Researcher: How does a small protein grip a surface where greasy side chains sit beside charged arginines and a strand offering backbone hydrogen bonds? That is the problem at this site on a DUF4864 domain-containing protein from Chthoniobacter.

The target sequence is: MKTRALLVLMLLVSSVTWSWGADDLKPSDVRIKDALRAVVDAQLNAFRRDDYAGAYVFSDTEFRHQCPLDRFERMVRIGYPAIAHSTSARCGLAFDNGDEATVNVRVFSDGREPVDYQYTLRRDGEIWRITGVTLLKDQTTEV

The starting 65-residue minibinder is: MTDDEYLDELERLKNIMVKLRKKGDLSPEEEKLYKETKKEFIRLMEEYQKEFPLPGWGWSADAVN

Backbone model:
């Protein structure tokens, strides 16, 4: 066994360029990642069925208090066409601290390039609810 | 402008762009209309987000084709 001192030194040096608003986010285990994916997929499926009331309940309670369903529906249809008309999605990296989570989601829709979003979620008892969706900037040059 | 007035105008501008995109083979006047409509949609959406932010949902002009 090499020295424990070297391992401690590496921990002291590293690694701290990421900040998710909560300093204790860690890569999600499979169970949590699957739960986050299920919530995102369920909301996207609801949009696909034109069930905006059903999609709305996957948002957290504080969001729903501030944003009425009718405004949520119009904003999604007008401002987020890739989400509103998604055909599929691929969930990527997920991080959590047991109470808050992020997951990167690539959203596919007909006639459009895929769009990458960061979804943020908060645990509400035994389930996760969506607290936000933000466009991940793509470095691809438009020509 | 109220929340609904913003959304009504944004929807009108979006529908113009959708119609022109579906038509294809645009005349010079239609190309100009599309470009001006897109510019106004972006301007108005950015103004709307400042006046009536959607908590946790970010919007960017990069999302407009």
């Amino acid at each position: 066994m090499k020295t424990r001192a070297l391992l401690v030194l590496m921990l002291l040096v590293s690694s701290v360029t990421w900040s998710w608003g909560a300093d204790d986010l860690k890569p999600s285990d499979v169970r949590i990642k699957d739960a986050l994916r299920a919530v995102v997929d369920a909301q996207l499926n609801a949009f696909r069925r034109d069930d905006y009331a059903g999609a709305y309940v996957f948002s957290d309670t504080e969001f729903r208090h501030q944003c009425p369903l009718d405004r949520f529906e119009r904003m999604v249809r007008i401002g987020y066409p890739a989400i509103a008309h998604s055909t599929s999605a691929r969930c990527g990296l997920a991080f959590d601290n047991g109470d808050e989570a992020t997951v990167n989601v690539r959203v596919f829709s007909d006639g459009r390039e895929p769009v990458d979003y960061q979804y943020t979620l908060r645990r509400d008892g035994e389930i996760w609810r969506i607290t936000g969706v933000t466009l991940l900037k793509d470095q691809t040059t438009e020509v | 402008m109220t929340d609904d007035e913003y959304l009504d105008e944004l929807e009108r501008l979006k529908n113009i762009m959708v119609k022109l995109r579906k038509k294809g083979d645009l005349s010079p006047e239609e190309e100009k209309l599309y470009k001006e409509t897109k510019k106004e949609f972006i301007r108005l959406m950015e103004e709307y987000q400042k006046e009536f932010p959607l908590p946790g949902w970010g919007w960017s002009a990069d999302a407009v084709n």

Modeller: Every structure and outcome here is computed, not measured. The binder's two helices meet a target helix bearing Arg71, Arg74, Met75 and Ile78. Its C-terminal loop pairs with the target strand at Val133 and sets the binder's Trp57 among aromatic rings.

Researcher: Where does K14I/L54F fall: stronger binder, weaker binder or no change?

Modeller: Weaker, by prediction, so the start remains the running best. In the binder's loop, Leu54 rests against target Phe63, Cys67 and Met75, and phenylalanine adds Phe72 and Tyr80. Binder position 14 grazes target Ile78 either way. The added contacts don't explain the decline.

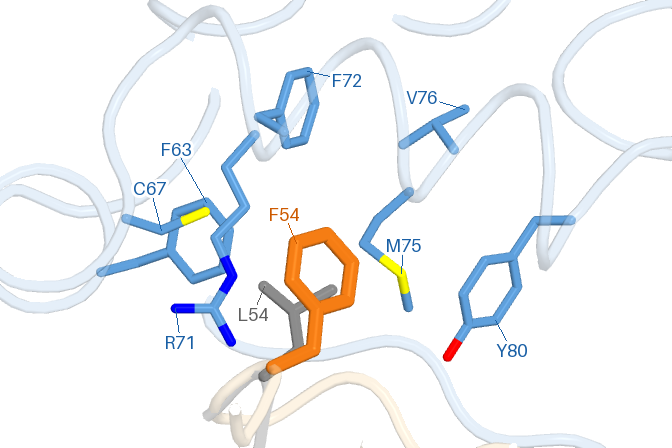
L54F near target Phe63, Phe72, Met75 and Tyr80, with the old side chain gray, the new one orange and target residues blue. Throughout, dashed lines are the polar contacts of just the one model drawn; the text goes by what most predictions agree on, which may be fewer bonds.

Researcher: How does L7D affect the thermodynamic favourability of binding?

Modeller: Predicted favourability falls steeply. Leu7, in the binder's first helix, lies against target Arg74 and Ile78, and with aspartate the binder has no reliable placement. Despite the nearby arginines, this spot probably needs a nonpolar surface.

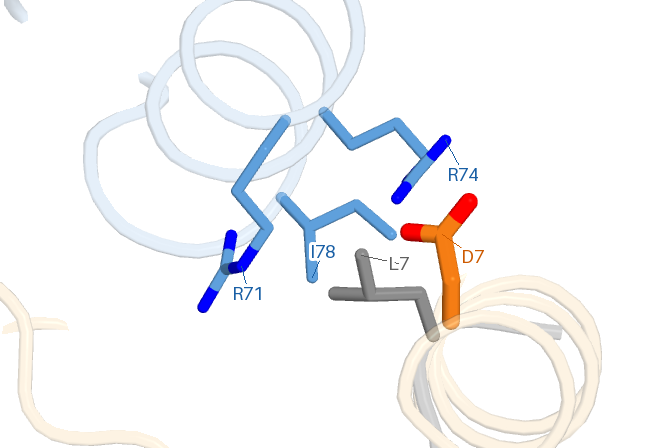
L7D beside target Arg71, Arg74 and Ile78.

Researcher: How does P55I/D62P alter recognition of the target?

Modeller: Modelled recognition worsens. In the binder's loop, Pro55 touches target Phe63 and Gln66, whereas isoleucine only brushes Phe63. Binder position 62 leaves target Leu135, the pose shifts, and binder Trp59 loses its hydrogen bond to the backbone of target Gly79. Removing one proline and adding another may reshape the loop.

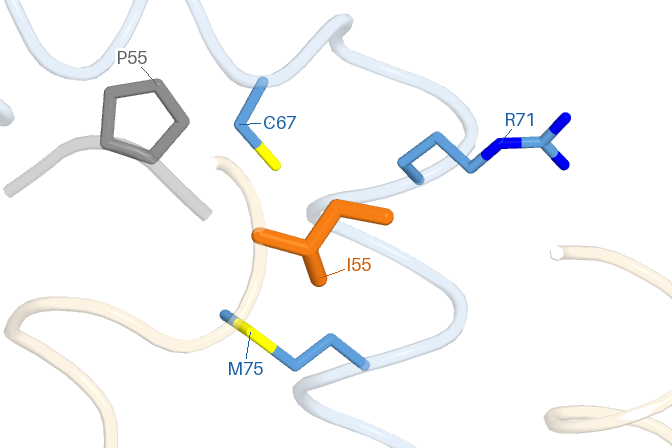
P55I near target Cys67, Arg71 and Met75, with the old binder laid onto the new pose.

Researcher: Verdict on L10I/Y48W?

Modeller: Predicted to be strongly detrimental. Tyr48, in the binder's second helix, hydrogen-bonds to target Arg71 and touches Met75; tryptophan keeps only the Met75 contact. Binder Ile10 meets target Ile78 more fully than leucine does. The missing hydroxyl may matter, as may isoleucine's poorer fit in helices.

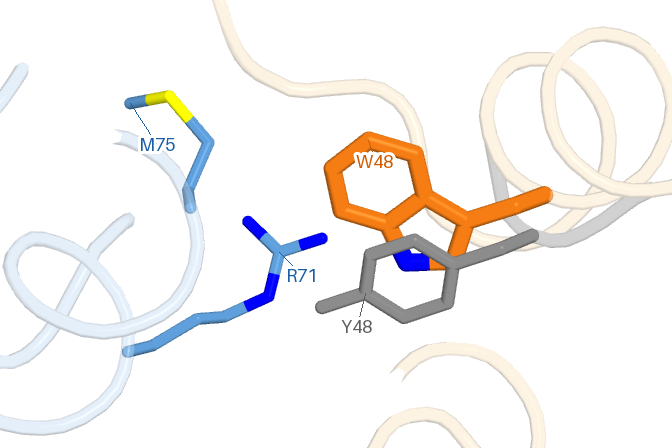
Y48W beside target Arg71 and Met75.

Researcher: Would D3Y/D62F count as affinity-maturing?

Modeller: No, it erodes predicted affinity. In the binder's first helix, Tyr3 still touches target Arg71 but cannot form aspartate's salt bridge. Binder Phe62 finds no lasting partner in place of target Leu135. The binder's Tyr48 and Trp59 also lose hydrogen bonds, so the cost may be spread widely.

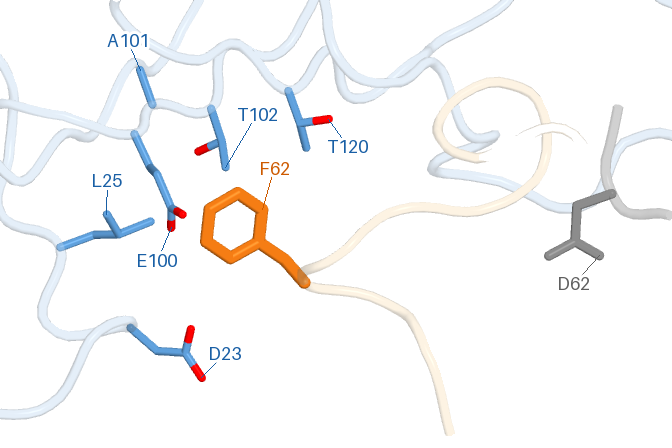
D62F with target Asp23, Leu25, Glu100 and Thr102, the old binder laid onto the new pose.

Researcher: Quick question: does D3Q/A63N make it bind better?

Modeller: Yes, predicted binding goes up, and this variant becomes the running best. Binder Gln3 replaces the salt bridge to target Arg71 with a hydrogen bond. In the binder's loop, Ala63 only skims target Leu135, while asparagine hydrogen-bonds to target Tyr117. Either amide could be responsible.

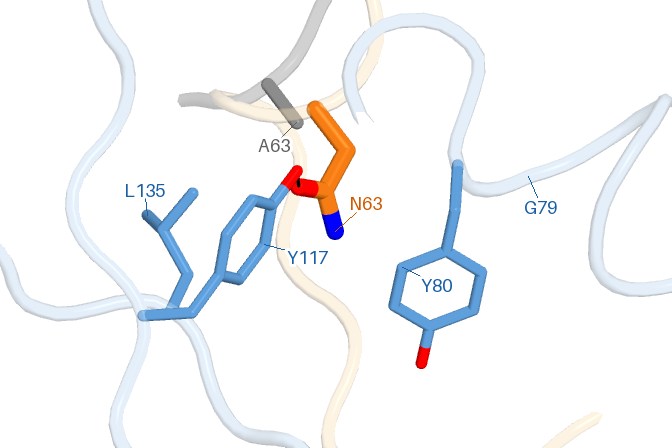
A63N near target Tyr80, Tyr117 and Leu135.

Researcher: Is F41W/N63W a stronger binder, a weaker one or no different?

Modeller: Much weaker than the running best, as predicted. In the binder's second helix, position 41 moves from target Ile78 to Gly79. Binder Trp63 trades the bond to target Tyr117 for contact with Pro81, and binder Trp59 loses its bond to target Gly79. The bulkier rings seem to displace useful interactions.

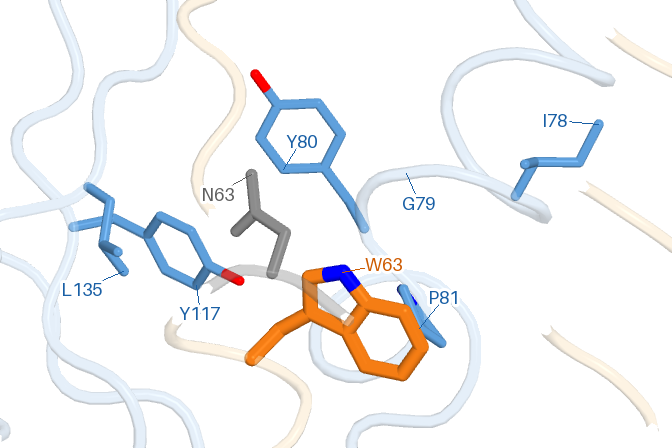
N63W near target Tyr80, Pro81 and Tyr117.

Researcher: What does K14F do to the favourability of binding?

Modeller: Computed favourability goes up, and the swap is kept. Lys14, in the binder's first helix, touches target Ile78; phenylalanine covers both Ile78 and Pro81, plausibly suiting that nonpolar patch better. Binder Asp4 also gains a salt bridge to target Arg74, although binder Leu7 loses its backbone hydrogen bond there.

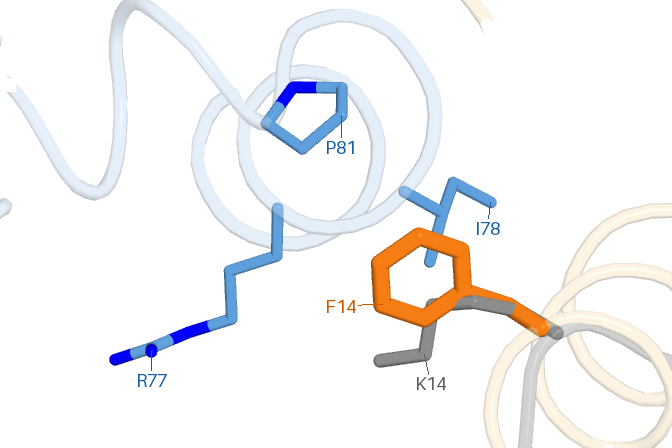
K14F beside target Arg77, Ile78 and Pro81.

Researcher: How does D8Y/W57L change recognition?

Modeller: Predicted recognition worsens greatly. Binder Trp57 nestles among target Phe63, Phe72, Val76, Tyr80, Gly132 and Val133, but leucine reaches only Phe63 and Tyr80, probably leaving the pocket underfilled. The binder also loses Asp8's salt bridge to target Arg74, so both swaps may contribute.

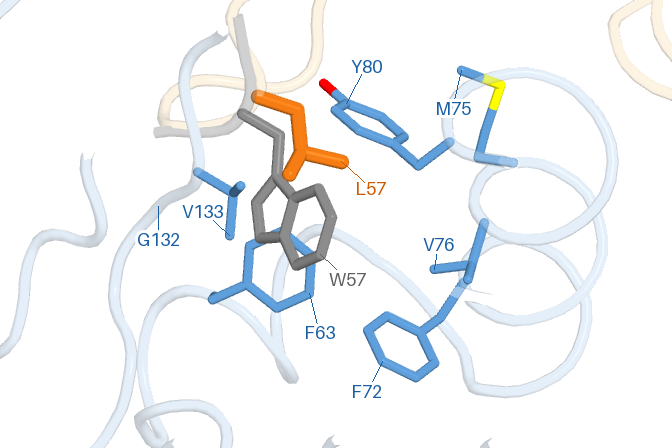
W57L among target Phe63, Phe72, Val76, Tyr80 and Val133.

Researcher: And the verdict on P55T/W59Q?

Modeller: Severely detrimental in the prediction. In the running best, Pro55 touches target Gln66, while Trp59 lies against target Gly79 and Tyr80 and hydrogen-bonds to the Gly79 backbone. The variant has no dependable pose, perhaps because the loop gives up both rigidity and an aromatic anchor.

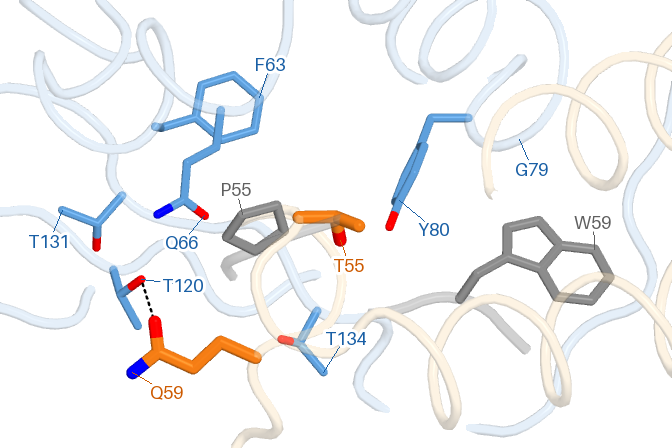
P55T/W59Q with target Phe63, Gln66, Gly79 and Tyr80.

Researcher: Does D8P/R21Y mature affinity?

Modeller: No, expected affinity drops sharply. Binder Arg21 sits near the like charge of target Arg112, and tyrosine instead hydrogen-bonds to the backbone of target Gly111. But binder positions 4 and 8 lose their salt bridges to target Arg74, and binder Asn63 loses its bond to target Tyr117. Proline may also distort the first helix.

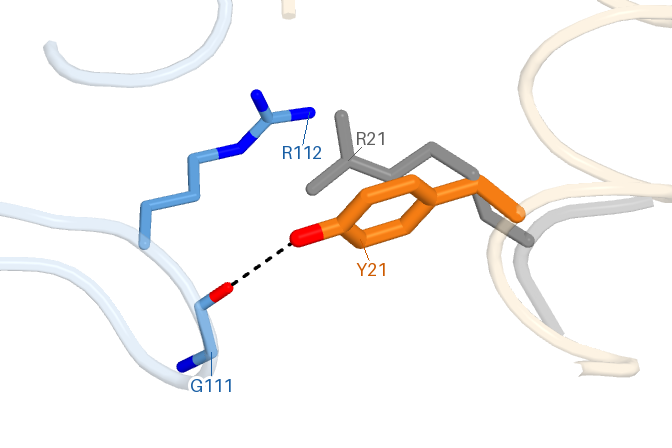
R21Y beside target Gly111 and Arg112.

Researcher: Does K19R make it bind better?

Modeller: No, predicted binding stays about the same, and the swap is not kept. Neither lysine nor arginine at this spot in the binder's first helix makes lasting contact with the target.

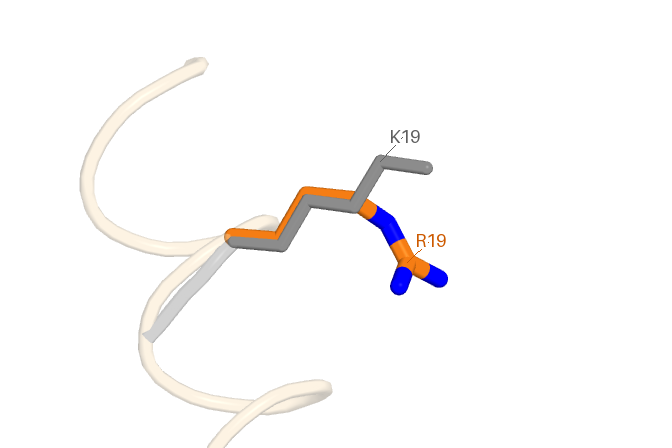
K19R, with no target residue close enough to be drawn.

Researcher: Which bin for V18T/G58K: stronger, weaker or unchanged?

Modeller: Stronger, by prediction, and both swaps carry forward. Binder position 18 has no stable target contact either way. In the binder's loop, Lys58 keeps glycine's backbone pairing with target Val133, while the backbone hydrogen bond to target Tyr80 passes to binder Trp59. Binder Asp62 gains a salt bridge to target Lys137. The loop may settle better, though neither swap is isolated.

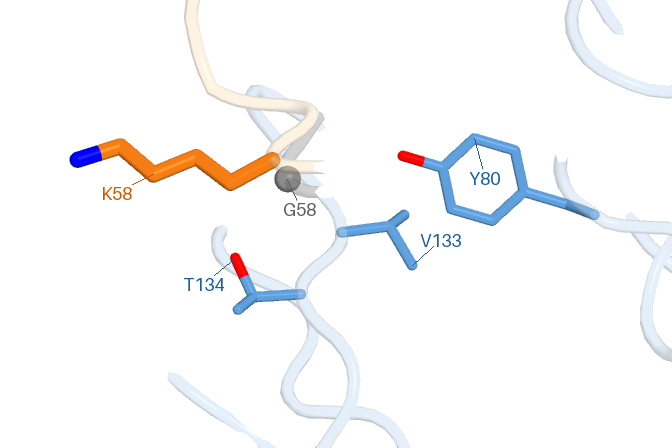
G58K beside target Tyr80, Val133 and Thr134.

Researcher: How does binding favourability respond to E11K?

Modeller: It is predicted to go down. Glu11, in the binder's first helix, forms a salt bridge with target Arg74 and lies against Ile78. Lysine merely grazes Ile78, and its positive charge probably sits poorly near the arginine.

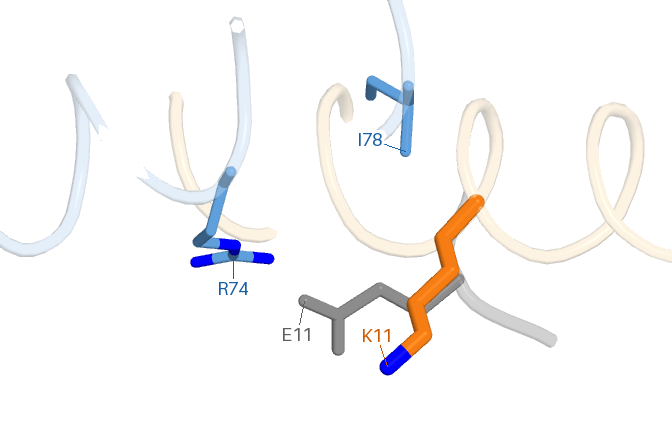
E11K beside target Arg74 and Ile78.

Researcher: What happens to recognition with K58E?

Modeller: Modelled recognition is essentially unchanged, so the binder keeps Lys58. Glutamate loses the backbone pairing with target Val133, and the bond to target Tyr80 moves from binder Trp59 to Trp57. Tolerating this reversal suggests that the earlier gain does not depend on lysine's positive charge.

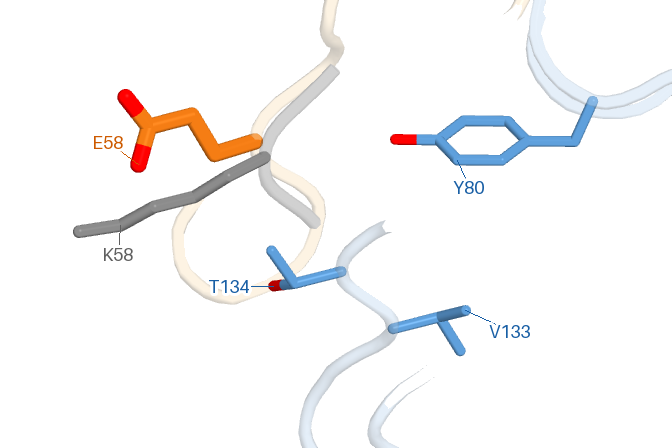
K58E beside target Tyr80, Val133 and Thr134.

Researcher: Verdict on L7K/K58D?

Modeller: Predicted to be highly detrimental. In the running best, Leu7 leans on target Arg74 and Lys58 pairs with target Val133; the variant cannot be placed with confidence. Since L7D alone has a similar effect and K58E is tolerated, losing leucine is the likelier cause, though aspartate may contribute.

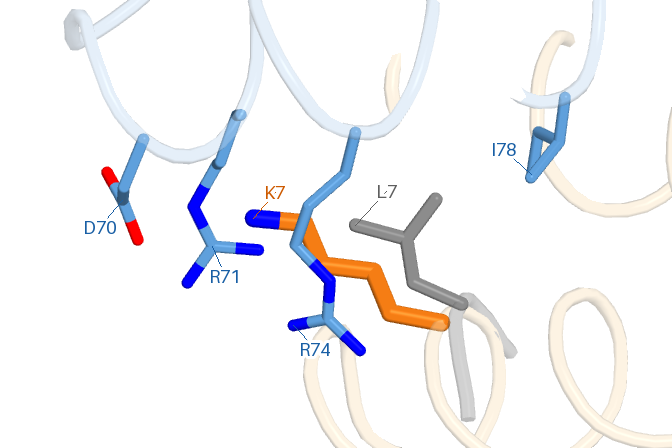
L7K near target Asp70, Arg71, Arg74 and Ile78, with the variant laid onto the earlier design's pose.

Researcher: Which design comes out best overall?

Modeller: The one carrying D3Q/K14F/V18T/G58K/A63N. It is predicted to bind far better than the start, with a confidently modelled interface.

Its sequence is: MTQDEYLDELERLFNIMTKLRKKGDLSPEEEKLYKETKKEFIRLMEEYQKEFPLPGWKWSADNVN

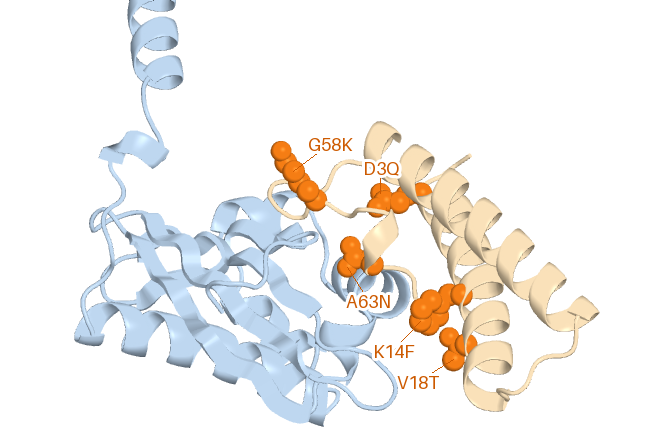
The whole final complex, with the target pale blue, the binder pale orange and side chains that differ from the start as orange spheres.

Researcher: So what does this target want from a binder?

Modeller: On the binder's helices, the predictions favor nonpolar cover for the target helix: leucine at 7 against target Arg74, and phenylalanine at 14 over target Ile78 and Pro81, supported by binder Leu10, Phe41, Met45 and Tyr48. They also favor acids at binder positions 4, 8 and 11 around target Arg74.

In the binder's loop, they favor Leu54 and Pro55, tryptophans at 57 and 59 for the aromatic pocket and target Gly79, and a backbone that pairs with target Val133. Binder position 58 accepts lysine or glutamate. At the edges, binder Gln3, Asp62 and Asn63 supply polar partners for target Arg71, Lys137 and Tyr117.

The predictions argue against charge at binder position 7, lysine at 11, new prolines at 8 or 62, smaller residues at 57 or 59, and bulkier rings at 41, 48, 54 or 63. Of those warnings, only the ones at 7 and 11 rest on single swaps; the others come from paired swaps and are less certain.